Designing a minibinder against an AAA+ ATPase domain

The starting design is a helical minibinder of 92 residues, set against an AAA+ ATPase domain-containing protein from Alphaproteobacteria.

Target sequence: MLKVHNLSYQIKGKPLLTTLTATSKPGSFIGLIGENGAGKTTLLRALSGLLMPSQGRTTLNDTCLQTLSAPQRPSMLSYFSMEDVDIWQLHVQEILSLFAPNPSSRLYQELDIEKIKNHPFHTLSSGQKQRVVLALCLSPSVPLYLLDEPLNSLDHRHQHQVMRLLKKMSDQGRIVIASCHQLDLVKQYCTDIWLLQDGRLAQSGPTETALTSDTLETFFGISKDV

Starting design: MEALKTIFLFFKTKSKVLNTKNIKEFASRYGDGGEAIIAVLEADDSEDLSEALKKLIKKLKKEGFDKENIRNYLRWLFLDFLQFLREEEEEE

The two are predicted to dock like this:
Amino acid sequence: MLKVHNLSYQIKGKPLLTTLTATSKPGSFIGLIGENGAGKTTLLRALSGLLMPSQGRTTLNDTCLQTLSAPQRPSMLSYFSMEDVDIWQLHVQEILSLFAPNPSSRLYQELDIEKIKNHPFHTLSSGQKQRVVLALCLSPSVPLYLLDEPLNSLDHRHQHQVMRLLKKMSDQGRIVIASCHQLDLVKQYCTDIWLLQDGRLAQSGPTETALTSDTLETFFGISKDV
Amino acid sequence: MEALKTIFLFFKTKSKVLNTKNIKEFASRYGDGGEAIIAVLEADDSEDLSEALKKLIKKLKKEGFDKENIRNYLRWLFLDFLQFLREEEEEE
Repeated sequence: MLKVHNLSYQIKGKPLLTTLTATSKPGSFIGLIGENGAGKTTLLRALSGLLMPSQGRTTLNDTCLQTLSAPQRPSMLSYFSMEDVDIWQLHVQEILSLFAPNPSSRLYQELDIEKIKNHPFHTLSSGQKQRVVLALCLSPSVPLYLLDEPLNSLDHRHQHQVMRLLKKMSDQGRIVIASCHQLDLVKQYCTDIWLLQDGRLAQSGPTETALTSDTLETFFGISKDV
Repeated sequence: MEALKTIFLFFKTKSKVLNTKNIKEFASRYGDGGEAIIAVLEADDSEDLSEALKKLIKKLKKEGFDKENIRNYLRWLFLDFLQFLREEEEEE
């Protein structure tokens, strides 16, 4: 059970997150949606413990994520972001050997990275780089996965492949939170949504009741008229 | 081990914001592990870094970490360090 209580974050007096309150059950696949600048990346970093909130707290199974010791965090959650990594001289196989705690040939096959293991990371396409970094994020066995734009450089087939992987993990009892611009994929795969607007949780709930035509029109300007 | 040394040296040499004070501040997030982390971040060459990493890994093994847990710990240390560098650059 993940519980977020009045979570706020500001930099130099500028509020980036304001009084977010939300809960998530084991087995939830949450689509974190909203326009760019709505606070999605900031929220994911705050939940991961990479950013210290200005106010509020987050608990996972009654353990406060803000006070986790260094040994505890690796067993509690995993975080994906492309912003943070430029591992430009290592071969993919070396990166996986160093950072993938549970190497799995099945995961590497599903992410289509077996054929690029002997390539230097910096020579990969942006989609290939993203799949390698996803392999790092998804290799640990933890109760919480936080992913910042996991579909961004992927083609249509790989986007579905990643969403199926994430859904399978939530079906096994994990909590998965992924920011995503592809609302059709959120509707197809996510169990719940968290919609951010201007650093606030504007709407949340089961996908089928929270991601409606009215929601799409109100927050994204998407008309149901054709 | 060699891959990890390459990564840490790369980020250390590219960061213009590291100093003794902010390294201690970063390491304080790790409590009892902080001294070993300070040694890693303050290492000036590959021999010092290798020695510091061996001490960190030995400490983690004494705390009951197996090989996979050590890799995950080092991955999180790397993520925390990148976020720290971002915050120090934005302090301007």

Most of the contact comes from the binder's fifth helix. Its E68, R71 and N72 sit around the target's P101, its R75 and W76 meet the strand running from target L77 to Y79, and its D80 and R86 form salt bridges with target R73 and D84. The binder's first helix lays A3, L4 and I7 on a hydrophobic patch made of target L90, L98 and F99.

All structures here are models, and every statement about binding is a prediction drawn from a modeled interface, with nothing measured. Each variant is built on the best design so far and compared with it, and every change is to a binder residue.

1. The first variant pairs T6M with N72S. In the first helix, T6 has no steady contact with the target, while N72 in the fifth hydrogen bonds to the backbone of target P74 and rests against that proline, P101 and P140. Predicted affinity is higher, and both changes are kept. M6 reaches target Q89 and L90, and S72 only grazes the prolines. Elsewhere, binder E68 gains a hydrogen bond to the backbone of target N102, and binder L74 meets target F99. Extra hydrophobic contact may help, as may a smaller residue among the prolines, but their effects cannot be separated.

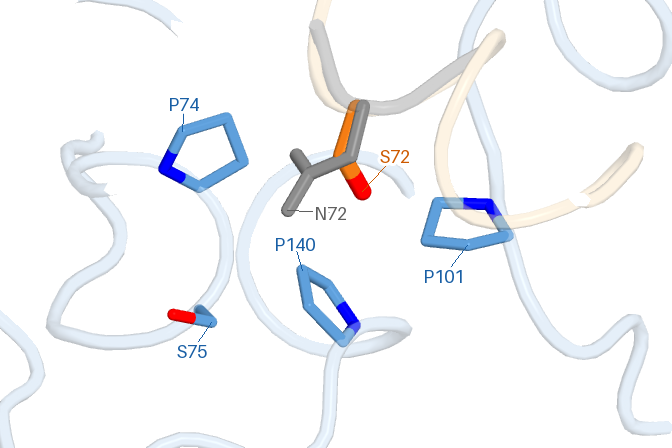
N72S beside target P74, S75, P101 and P140, with the old side chain in gray, the new one in orange and the target's residues in blue. Throughout, dashed lines are the polar contacts of just the one model drawn; the text follows the consensus of the predictions, so the two can differ.

2. R75N shortens a fifth-helix arginine that hydrogen bonds to the backbone of target Y79 and lies against F99 and L136. The variant has lower predicted affinity and is dropped. N75 keeps only the contact with target F99, which binder L74 loses. Arginine offers a long nonpolar stem with hydrogen bond donors at its tip, and asparagine is probably too short to do both jobs.

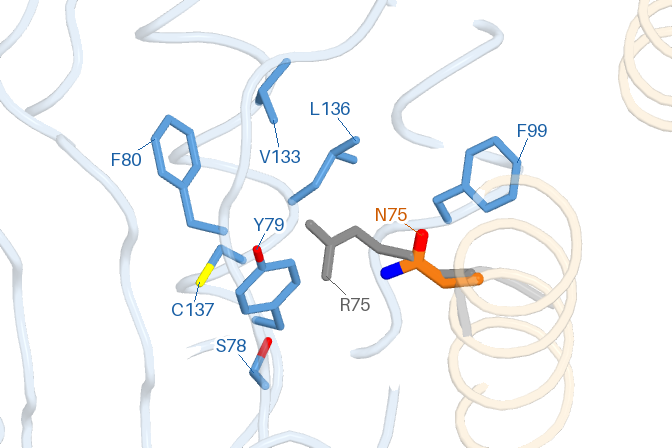
R75N with target S78, Y79, F80, F99, V133, L136 and C137.

3. A3S adds a hydroxyl near the start of the first helix, where alanine touches target L90 and L98. Predicted affinity is about the same, so alanine stays. Serine keeps those contacts and hydrogen bonds to target E94, while binder E68 loses its bond to target N102. A surface hydrogen bond often earns little, perhaps here too, because both partners could otherwise bond to water.

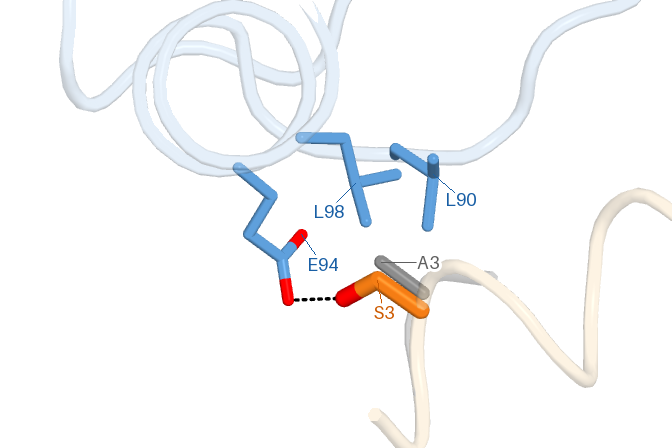
A3S among target L90, E94 and L98.

4. R71K swaps one positive side chain for another in the fifth helix. The arginine lies along target S97 through P101 and hydrogen bonds to the backbones of S97 and A100. With lysine, predicted affinity is higher, and the change carries forward. K71 still lies against target S97, L98, F99 and P101, but makes neither hydrogen bond. The contacts do not explain the gain, though a slimmer, flexible side chain may fit this stretch more easily.

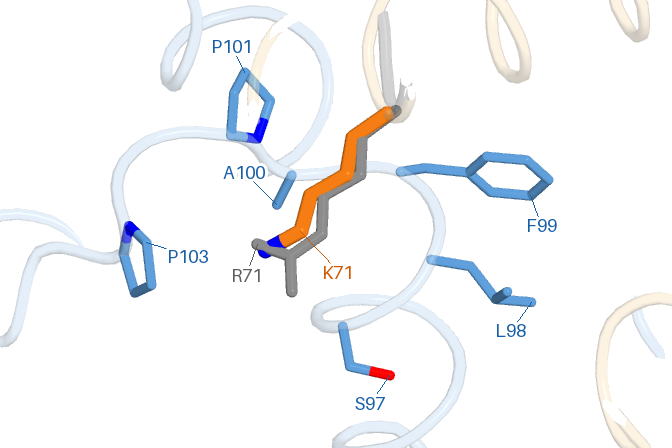
R71K alongside target S97 through P101, and P103.

5. E68W puts a large aromatic residue toward the start of the fifth helix, where glutamate touches target P101 and N102 and bonds to the N102 backbone. This makes predicted affinity lower, and E68 remains. The tryptophan extends the contact to target P103 but gives up the hydrogen bond. This target loop may suit a side chain that can accept a bond from its backbone better than one that simply covers more surface.

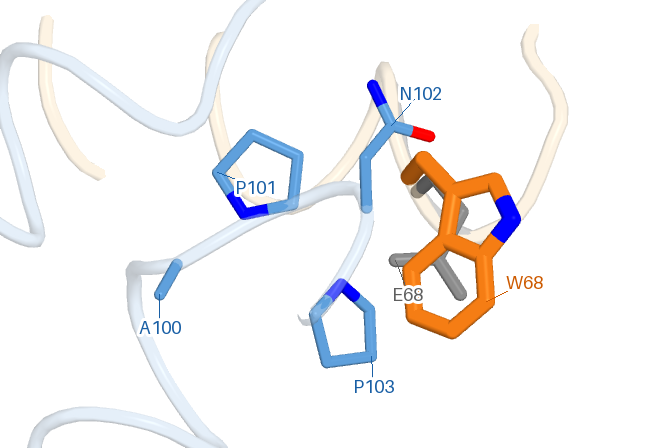
E68W next to target A100, P101, N102 and P103.

6. D80L replaces the fifth-helix aspartate that forms a salt bridge with target R73. There is no clear change in predicted affinity, and the leucine is not adopted. It settles against target L50, with some reshuffling of contacts in the binder's first two helices. Either the salt bridge is worth little or the new hydrophobic contact makes up for it.

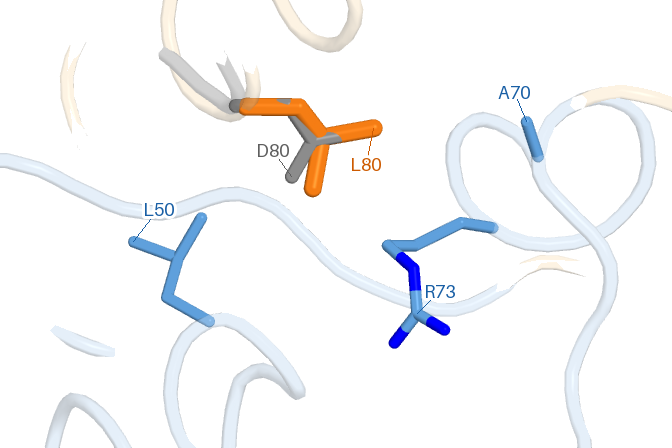
D80L near target L50, A70 and R73.

7. This variant combines F10W, E68Y, R75I and W76I. In the first helix, F10 touches target W88, while E68 and R75 hold their backbone bonds to target N102 and Y79. W76 spreads over target S48, L50, R73, P74 and L77 through Y79, bonding to the L77 backbone. Predicted affinity is far lower, and the variant is set aside. The model cannot place it on the target with confidence, so there are no new contacts to read. Removing several hydrogen bonding side chains at once is a plausible cause, but no single change can be blamed.

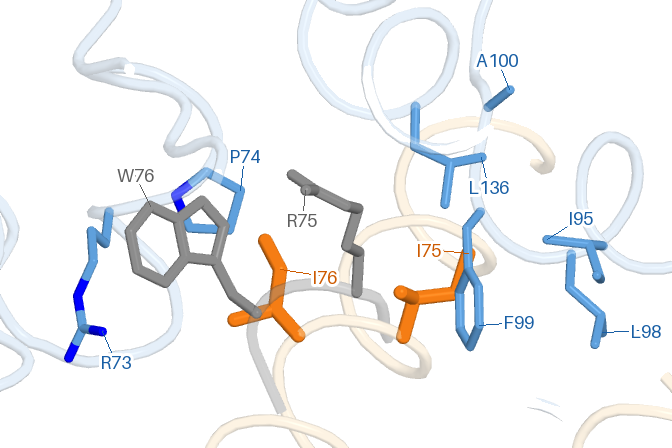
W76I and R75I, with the variant laid onto the earlier design's pose, near target R73, P74, I95, L98, F99, A100 and L136.

8. E68F and R75A replace the glutamate at the target's P101 loop and the arginine that spans target Y79, F99 and L136. The pair gives far lower predicted affinity and is discarded. Again no reliable pose emerges. Neither new side chain can hydrogen bond, and alanine has very little reach, so the result fits the losses seen when each position is changed alone.

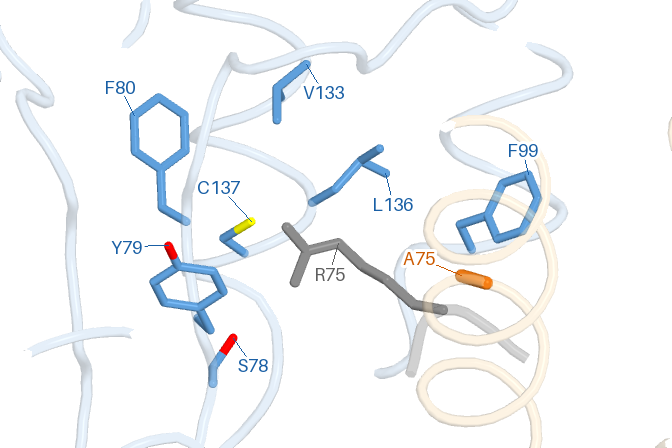
R75A with target S78, Y79, F80, F99, V133, L136 and C137.

9. G31A alters a binder loop glycine with no steady target contact, and W76Y alters the tryptophan lying between target L50, P74 and the L77 strand. Together they leave predicted affinity far lower, so neither is taken up from this variant. Its position on the target is uncertain. Tyrosine is smaller than tryptophan, and a loop glycine can adopt backbone angles that strain alanine, but this pair alone cannot show which matters.

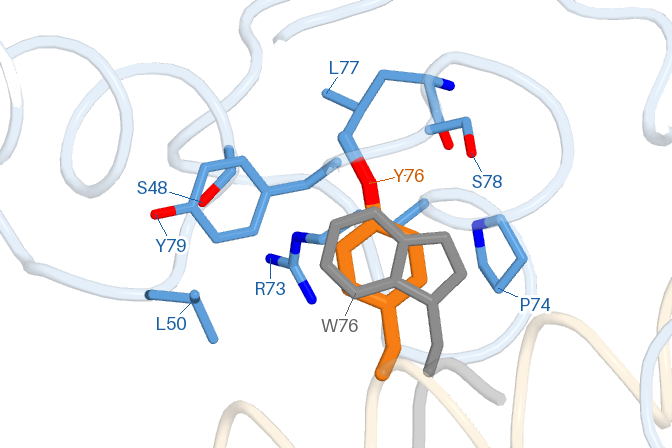
W76Y surrounded by target S48, L50, R73, P74, L77, S78 and Y79.

10. K71Y puts a ring in place of the lysine that runs along target S97, L98, F99 and P101. Predicted affinity is far lower, and lysine stays. Y71 touches only target L98 and P101. Its neighbors shift too: binder L74 loses target F99, and binder R75 loses target L136. A rigid ring probably cannot follow this surface as a flexible chain does, and it may disturb the seating of the helix.

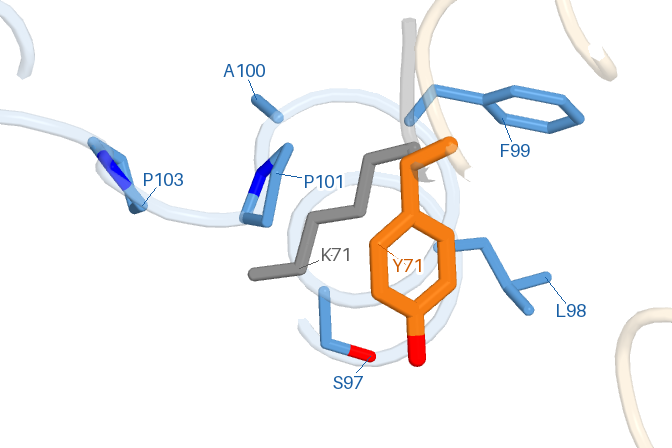
K71Y alongside target S97 through P101, and P103.

11. F11M, R29E, L74I and R75D come together. F11 in the first helix and R29 in the second only brush target D86 and A70, respectively. L74 and R75 both touch target F99, and the arginine also reaches target Y79 and L136. The result is far lower predicted affinity, and none of the changes is kept. No dependable pose is found. R75D is a natural suspect, since it puts a short, negative side chain beside hydrophobic residues, but it is not tested alone.

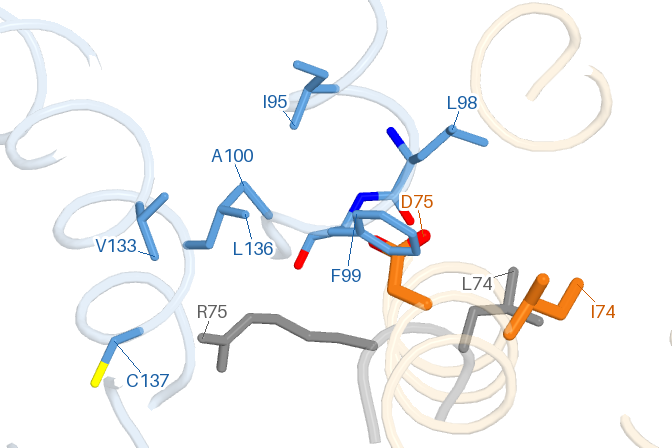
R75D and L74I, with the variant laid onto the earlier design's pose, near target I95, L98, F99, A100, V133, L136 and C137.

12. I7F and L9S in the first helix join W76Y and F78Y in the fifth. I7 touches target I87, L90 and F99, W76 sits between target L50, P74 and the L77 strand, and neither L9 nor F78 has a steady contact. Predicted affinity is higher, and all these changes enter the best design so far. F7 lies against target W88, L90 and F99, while S9 stays clear of the target. Y78 rests on target W88 and hydrogen bonds to it and to the D84 backbone. Y76 bonds to the backbone of target S48 and touches L50, A70, R73 and P74. Binder K14 gains a salt bridge with target D84, as binder D80 loses its own with target R73. The aromatic contacts around target W88 may explain the gain, though no change is isolated. Y76 is evidently acceptable in this company, which casts suspicion on G31A in variant 9.

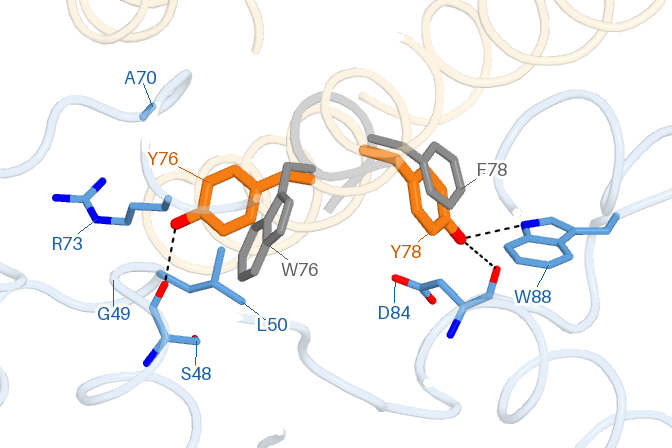
W76Y and F78Y with target S48, G49, L50, A70, R73, D84 and W88.

13. K14M accompanies the fifth-helix changes R75L, L79V and E91W. K14 pairs with target D84 and touches I87, while R75 bonds to the target's Y79 backbone and touches F99, L136 and C137. Binder L79 rests on target L50 and Y79, and E91 grazes target K12. This combination has far lower predicted affinity and is dropped. M14 loses steady contact, V79 keeps the leucine's partners, and W91 reaches target I11 and K12. L75 touches target W88 and F99 but loses the backbone bond, L136 and C137. Losing arginine's reach again seems a likely contributor.

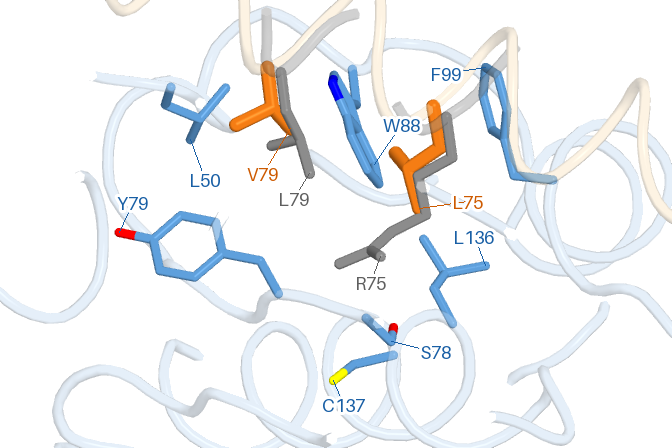
R75L and L79V with target L50, S78, Y79, W88, F99, L136 and C137.

14. E68S, Y73A, L82E and R86I run along the fifth helix. E68 holds the target's P101 and N102, Y73 touches target P71, L82 touches target D84, and R86 pairs with target E83 while sitting near the like-charged target R45. Predicted affinity comes out far lower, and the best design so far stands. The variant has no trustworthy pose. Adding a negative charge and removing a positive one near the target's acidic E83 and D84 could be costly, as could shrinking the other side chains.

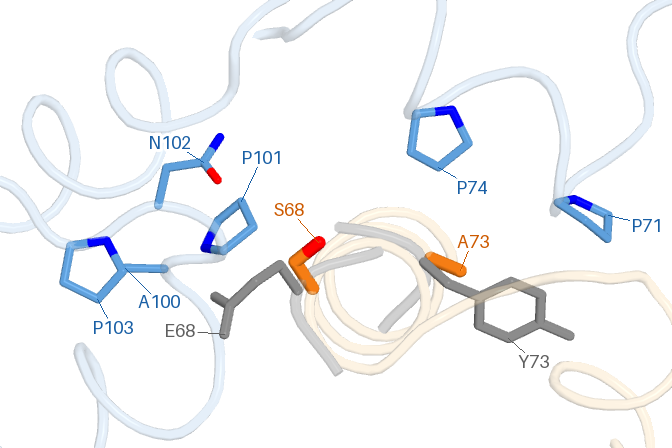
E68S and Y73A near target P71, P74 and A100 through P103.

15. N69Q and E91K change fifth-helix residues at the margins: N69 has no steady contact, and E91 only skims target K12. Predicted affinity is essentially unchanged, and neither is retained. Neither new residue holds on to the target. Binder K14 also loses its salt bridge with target D84, which suggests that this pairing is dispensable.

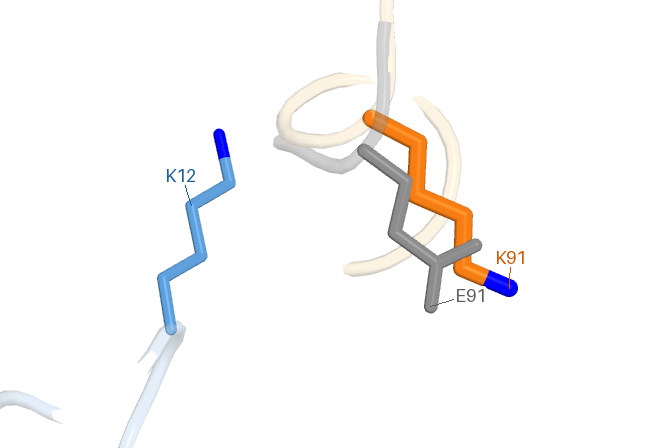
E91K near target K12.

16. L49G removes a side chain from the binder's fourth helix that has no steady contact with the target. Predicted affinity holds about level, and leucine stays. The glycine makes no contact either, although binder A3, L4 and F7 each lose some packing. Glycine tends to destabilize helices, so an even result for binding says little about the health of the fold.

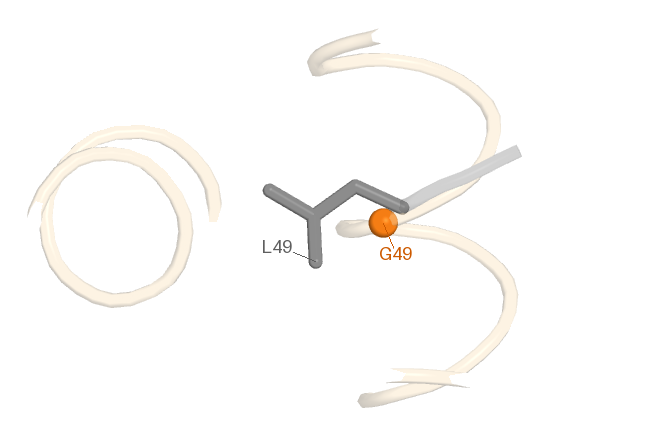
L49G, with no target residue close enough to be drawn.

17. A3L enlarges the alanine on target L90 and L98, and L79Q makes a polar residue of the leucine on target L50 and Y79. Predicted affinity stays about where it is, and the changes are not carried forward. L3 touches target E94 and L98. Q79 keeps target L50 and hydrogen bonds to target D84 and the Y79 backbone. Meanwhile, binder F7 loses target W88 and binder K14 loses its salt bridge, so gains and losses may cancel.

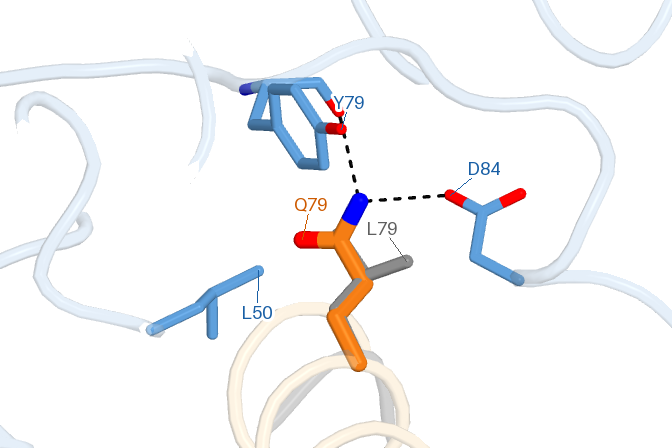
L79Q with target L50, Y79 and D84.

The best design overall is variant 12, which carries T6M, I7F, L9S, R71K, N72S, W76Y and F78Y. Its predicted affinity is far higher than that of the start, and its interface is modeled with confidence.

Final design: MEALKMFFSFFKTKSKVLNTKNIKEFASRYGDGGEAIIAVLEADDSEDLSEALKKLIKKLKKEGFDKENIKSYLRYLYLDFLQFLREEEEEE

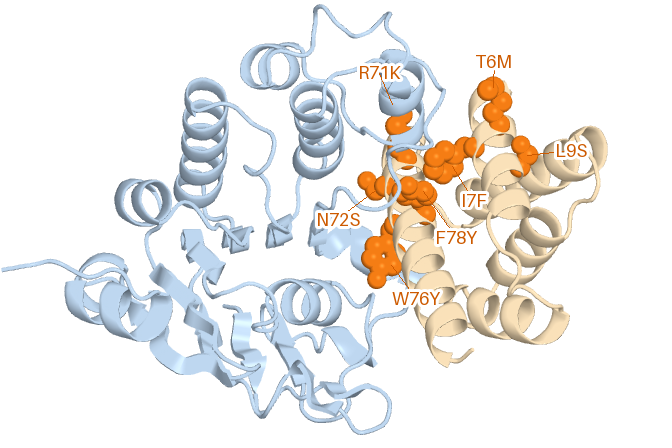
The whole final complex, with the target in pale blue, the binder in pale orange and the side chains that differ from the start as orange spheres.

The predictions favor a binder whose fifth helix meets the target's backbone with long, flexible, charged side chains. The clearest evidence is for arginine at binder position 75, reaching target Y79, F99 and L136, lysine at 71, lying along target S97 to P101, and glutamate at 68, bonding to target N102. Every variant that replaces R75 or E68 has lower predicted affinity, and at 71 lysine does better than arginine and far better than tyrosine.

Around these, the models favor hydrophobic and aromatic cover for target W88, L90 and F99, supplied by binder M6, F7 and Y78, along with Y76 near target S48 and L50 and a small S72 by the target's prolines. These residues arrive in groups, so their individual worth is less certain. Binder positions 3, 69, 79, 80 and 91 look more tolerant, and an extra hydrogen bond or salt bridge is no guarantee of a predicted gain. The predictions argue against shortening R75, against aromatic rings at 68 or 71 and, more tentatively, against replacing the binder's loop glycine G31.